# Designing a minibinder for DAD2

The target was DASH complex subunit DAD2 from Penicillium.

Target sequence: MDSSEYLRLLARLDSRAVRAERAQTKLEQELSASRAAENQATEELGHVSRLADIFFELSQILGGVVDHWLKERGTKEPGQEPESTKVMLDILLQQLEAQKLANSGENSGDNSESGTKAAL

Starting binder: LRERIIAGFKQFDNVASILLSLKPGLKPPFERLENRLISASPNGSREELLEIAREEMIEIIKELR

Structure prediction before any mutation:
């Protein structure tokens, strides 16, 4: 084997090592990007879950209003708004405004996490 | 988890649809509620979202009276 052939063999092996190293770097970059995308998706799922819980709580309050309205329509003459539904709406409004004032006026150290309808 | 999330949105959407069929004038307040909650959700705490919900619910109930 002459020295020219030996040097060409070394250059080929070095070129293969460089290509392998570049391929590993590319795969590591792709894995890092995939993990970042997974982390972002997990964070977004957390935000959407919190939002869904709040919409569910709102649906319970409004569902109670709908149920009351439909019951009163079934027992009253058409074309007249039920007096009992107006009273219920006034009570609900007072409760919501009172809760808003209590939350704005209190630095609460209370660790209560129970989801009551009044918490809205 | 995914099923609970879908159920929460769907239940609200069902109730809101009933109310909108009874009083179509509620559409702007409901859209405002949804837009504010959705916009605040990525950065807002649960307490901040509840405050938004409380403010807009007051306006919706005033329209219902």
């Amino acid at each position: 084997m002459d020295s020219s052939e030996y040097l060409r063999l070394l250059a080929r092996l070095d070129s293969r090592a460089v290509r392998a190293e570049r391929a590993q770097t590319k795969l590591e970059q792709e894995l890092s990007a995939s993990r970042a995308a997974e982390n972002q998706a997990t964070e977004e799922l957390g935000h959407v879950s919190r939002l869904a819980d709040i919409f569910f709580e709102l649906s319970q309050i409004l569902g109670g209003v709908v149920d009351h309205w439909l019951k009163e329509r079934g027992t009253k003459e058409p074309g007249q708004e039920p007096e009992s539904t107006k009273v219920m709406l006034d009570i609900l409004l007072q409760q919501l405004e009172a809760q808003k004032l209590a939350n704005s006026g209190e630095n609460s150290g209370d660790n209560s996490e129970s989801g009551t309808k009044a918490a809205l | 988890l995914r099923e609970r999330i879908i159920a929460g949105f769907k239940q609200f959407d069902n109730v809101a649809s009933i109310l909108l069929s009874l009083k179509p004038g509620l559409k702007p307040p409901f859209e405002r509620l949804e837009n504010r909650l959705i916009s605040a959700s990525p950065n807002g705490s649960r307490e901040e979202l509840l405050e938004i919900a409380r403010e807009e619910m007051i306006e919706i109930i005033k329209e219902l009276r």

Nothing was measured in a lab: every structure and outcome here is a computed prediction.

## The first helix and the target's F55

The first variant changed F to I at position 9 and S to A at position 45, and was expected to weaken the complex. The binder's F9 had lain against target V48, L51, A52 and F55, whereas isoleucine reached only F55. Binder S45 had only grazed the target, so the lost ring was the likelier cause.

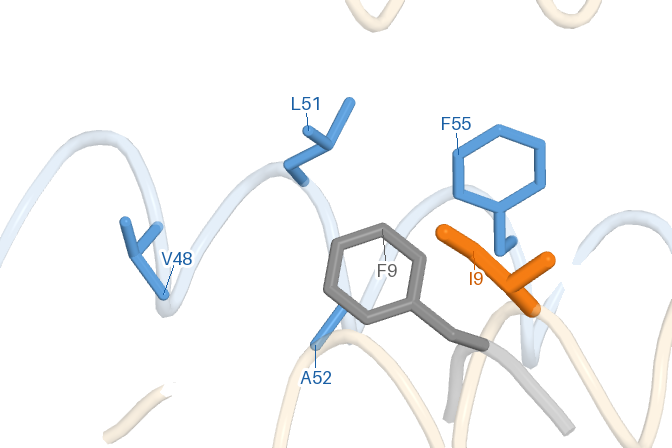
F to I at position 9 beside target V48, L51, A52 and F55, with the old side chain gray, the new one orange and target residues blue. Here and below, any dashes link polar atoms that lie close in one sampled model; only those that persist from model to model count as bonds in the text.

## The third helix and the target's leucines

With M to H at position 57 and I to M at position 58, predicted affinity fell sharply, and no reliable bound structure emerged. Binder M57 had touched target L58 and L62, while binder I58 met L93, L96 and E97. Polar histidine may have suited those leucines poorly.

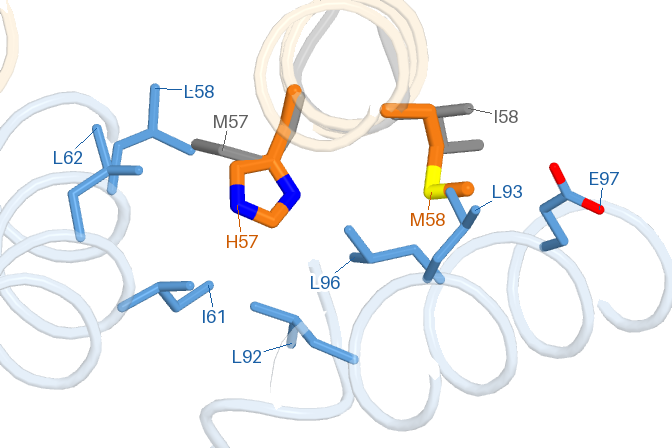
M to H at position 57 and I to M at position 58, overlaid on the baseline pose near target L58, L62, L93 and L96.

After F to Y at position 9 and I to A at position 58, the binder was predicted to bind far more loosely, with no trustworthy placement. Tyrosine brought a hydroxyl to the greasy patch around target L51, and alanine removed most of the side chain facing target L93 and L96. Either could have hurt.

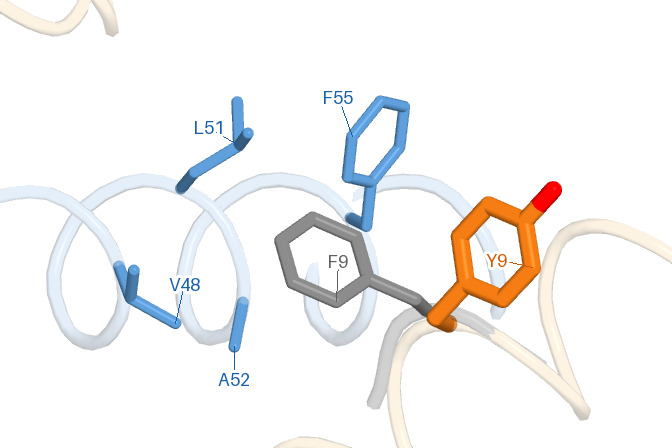
F to Y at position 9 beside target V48, L51, A52 and F55.

## Contacts along the second and third helices

The predicted effect of S to F at position 41 and L to F at position 64 was much weaker binding. Binder S41 had hydrogen-bonded to the backbone of target H47, and binder L64 had rested against target W69 and L89. The rings may have fitted badly, though the model was too uncertain to show how.

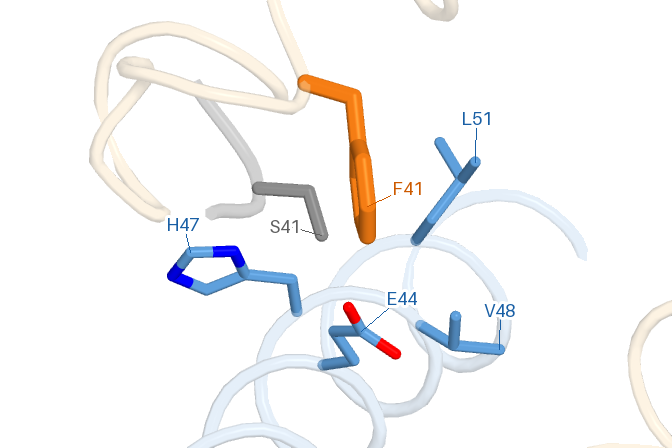
S to F at position 41 near target H47, V48 and L51.

The variant with A to L at position 53 and I to F at position 58 was predicted to be strongly affinity-reducing, with no dependable pose. Binder A53 had sat against target L58, and binder I58 against L93 and L96. Enlarging both may have crowded these contacts.

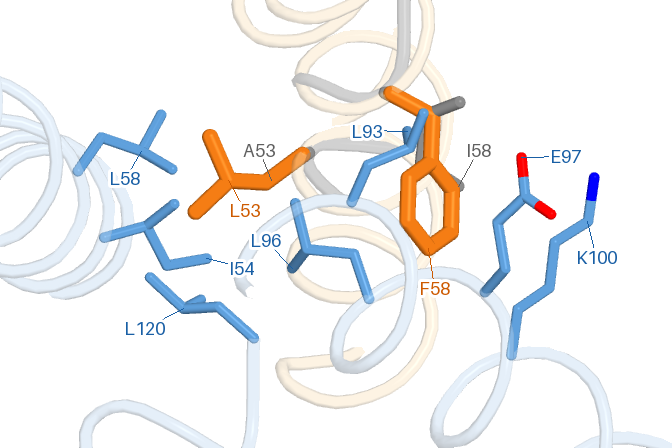
A to L at position 53 and I to F at position 58, overlaid on the baseline pose near target L58, L93 and L96.

Changing L to A at position 37 and R to F at position 65 was expected to weaken the complex greatly, and left its arrangement uncertain. Alanine shortened a side chain that had touched target F55. Phenylalanine could not replace the salt bridge from binder R65 to target D90.

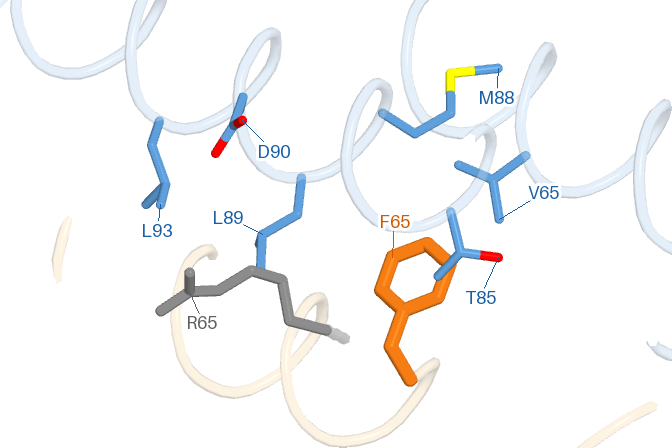
R to F at position 65 near target L89, D90 and L93.

With R to Y at position 46 and I to L at position 61, predicted affinity rose. Binder position 46 traded a salt bridge with target E57 for packing against R50 and I54, and binder L37 also reached target I54. Leucine at 61 kept isoleucine's contacts with target L89, L92 and L93. Better coverage of I54 was a plausible explanation, although neither edit was tested alone. Both entered the baseline.

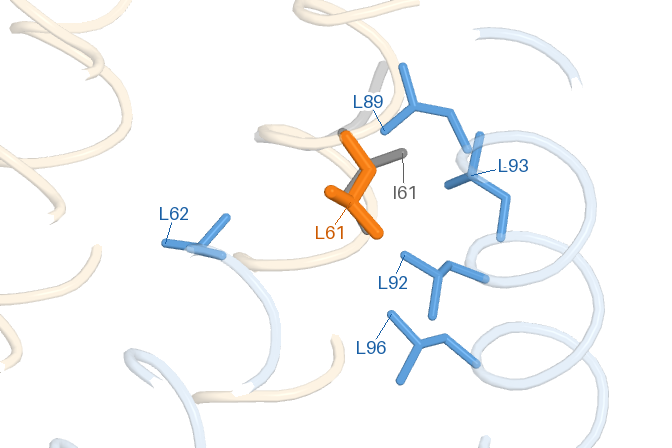
I to L at position 61 among target L89, L92, L93 and L96.

## The F55 patch and the binder's ends

After F to V at position 9 and L to Q at position 37, the binder was expected to bind much more loosely and could not be placed reliably. Both original residues had touched target F55. A smaller side chain on one side and a polar amide on the other probably covered that ring poorly.

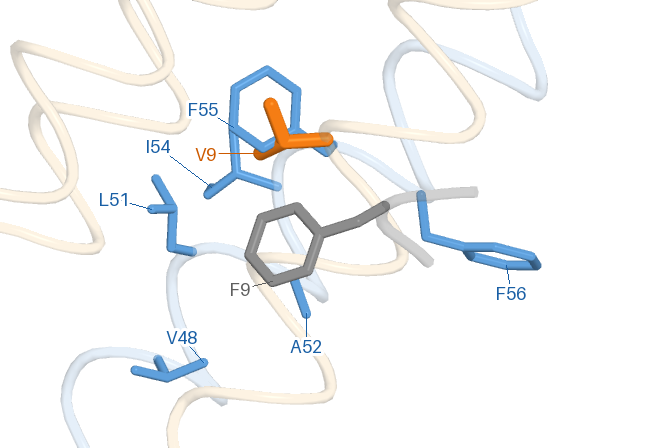
F to V at position 9, overlaid on the baseline pose near target V48, L51, A52 and F55.

The computed effect of L to M at position 1 and R to E at position 65 was far weaker binding, without a convincing complex. Binder L1 had only brushed target S49. Binder R65, however, had paired with target D90, so reversing its charge probably turned attraction into repulsion.

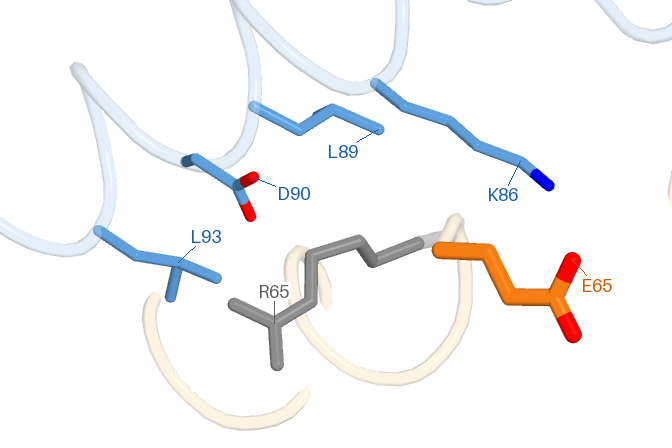
R to E at position 65, overlaid on the baseline pose near target K86, L89 and D90.

The pairing of L to I at position 1 and I to V at position 38 was predicted to reduce affinity. Binder I1 picked up target L45, position 38 still only skimmed target L51, and binder L50 lost touch with target A119. These small shifts did not clearly explain the decline.

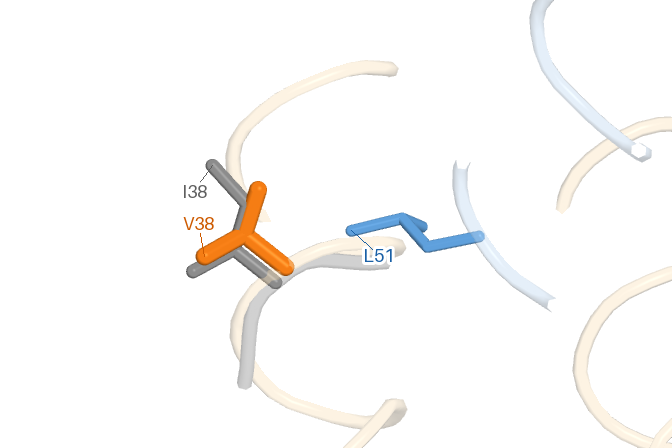
I to V at position 38 beside target L51.

## The third helix, from core to edge

Changing A to G at position 7 and K to R at position 62 was expected to strengthen the complex. Binder position 7 had no lasting target contact either way. Arginine at 62 retained lysine's packing against target L93 and its salt bridge to E97, so the contacts left the gain unexplained. Both edits were carried forward.

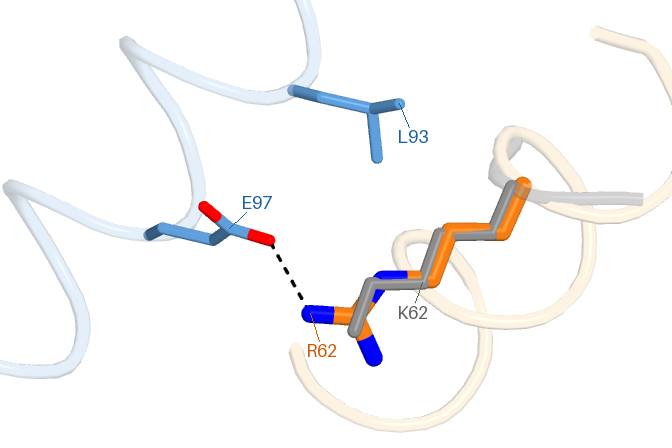
K to R at position 62 beside target L93 and E97.

With L to K at position 50 and M to I at position 57, predicted affinity rose. Binder position 50 switched from target A118 and L120 to I54, where lysine's hydrocarbon stem could pack. Isoleucine at 57 kept methionine's contacts with target L58, L62 and L96, perhaps fitting them with less flexibility. The credit could not be divided, and both joined the baseline.

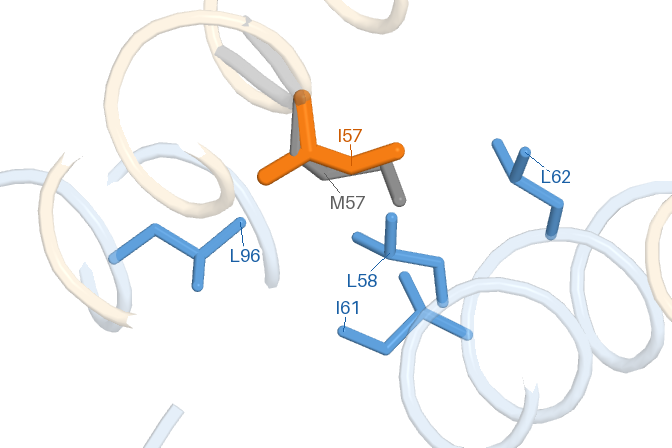
M to I at position 57 among target L58, I61, L62 and L96.

After E to Y at position 47 and E to D at position 51, the binder was predicted to bind about as before, so the baseline stayed. Binder position 47 made no persistent contact with either side chain. Position 51 went from grazing target K100 and N103 to grazing only N103, consistent with a peripheral role.

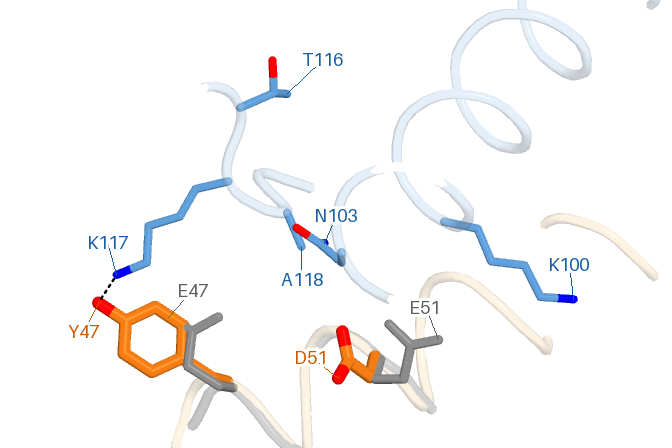
E to Y at position 47 and E to D at position 51 near target K100 and N103.

## The target's face from H47 to W69

The predicted effect of F to M at position 9 and L to R at position 33 was much weaker binding, with no credible pose. Flexible methionine replaced the flat ring beside target F55, while arginine put a charge where binder L33 had met target L58. Either may have disrupted this nonpolar stretch.

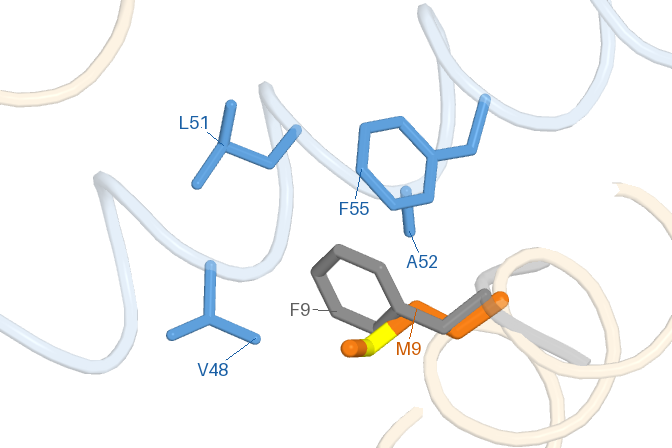
F to M at position 9 beside target V48, L51, A52 and F55.

The variant with V to W at position 15 and S to M at position 41 was predicted to be roughly affinity-neutral, and was not kept. Binder W15 gained target S59 and V66 but gave up L62. Binder M41 exchanged the hydrogen bond to target H47 for packing against H47 and V48, while still touching L51. Gains and losses may have cancelled.

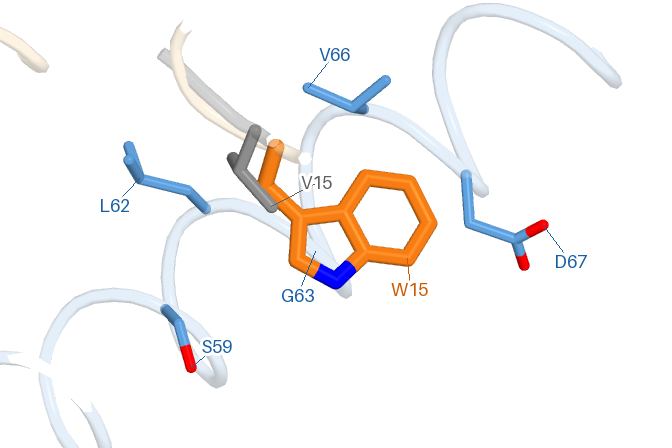
V to W at position 15 near target S59, L62, G63 and V66.

Changing F to P at position 9 and L to K at position 19 was expected to weaken the complex severely, and gave no reliable structure. Proline removed the aromatic ring and could have distorted the binder's first helix. Lysine brought a charge to where binder L19 had nestled against target L62, V66 and W69.

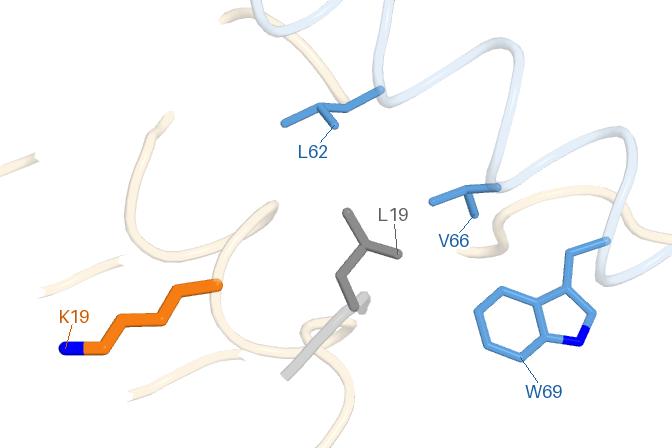
L to K at position 19, overlaid on the baseline pose near target L62, V66 and W69.

## The whole interface

The best design was the baseline reached with the edits at positions 50 and 57. It carried G7, Y46, K50, I57, L61 and R62, had a confidently modelled interface, and was predicted to bind far better than the start.

Final binder: LRERIIGGFKQFDNVASILLSLKPGLKPPFERLENRLISASPNGSYEELKEIAREEIIEILRELR

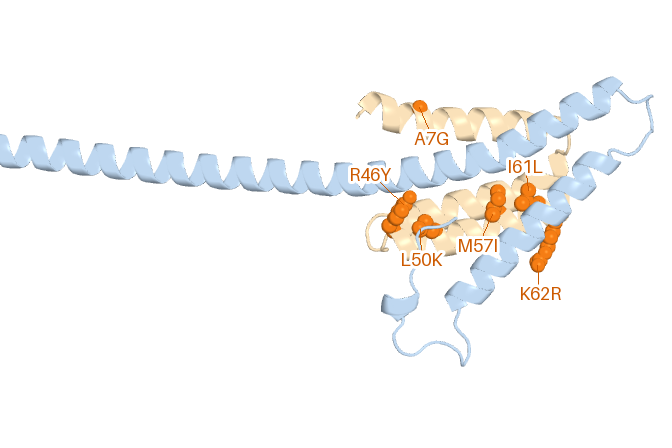
The final complex, with the target pale blue, the binder pale orange and side chains that differ from the start as orange spheres.

The predictions favored broad nonpolar coverage of two target helices, one spanning V48 to W69 and the other presenting L89, L93 and L96. Against the first, the best binder used phenylalanine at 9 and leucines at 19, 33 and 37, with Y46 and K50 covering target I54. Against the second, it used isoleucines at 57 and 58 and leucines at 61 and 64. Its arginines at 62 and 65 paired with target E97 and D90.

Every variant that replaced binder F9, I58 or R65 fared worse in the predictions, although each carried a second edit. With that caveat, the models favored keeping those residues, avoiding polar or charged side chains at 19, 33, 37 and 57, and being wary of extra bulk at 53 and 64.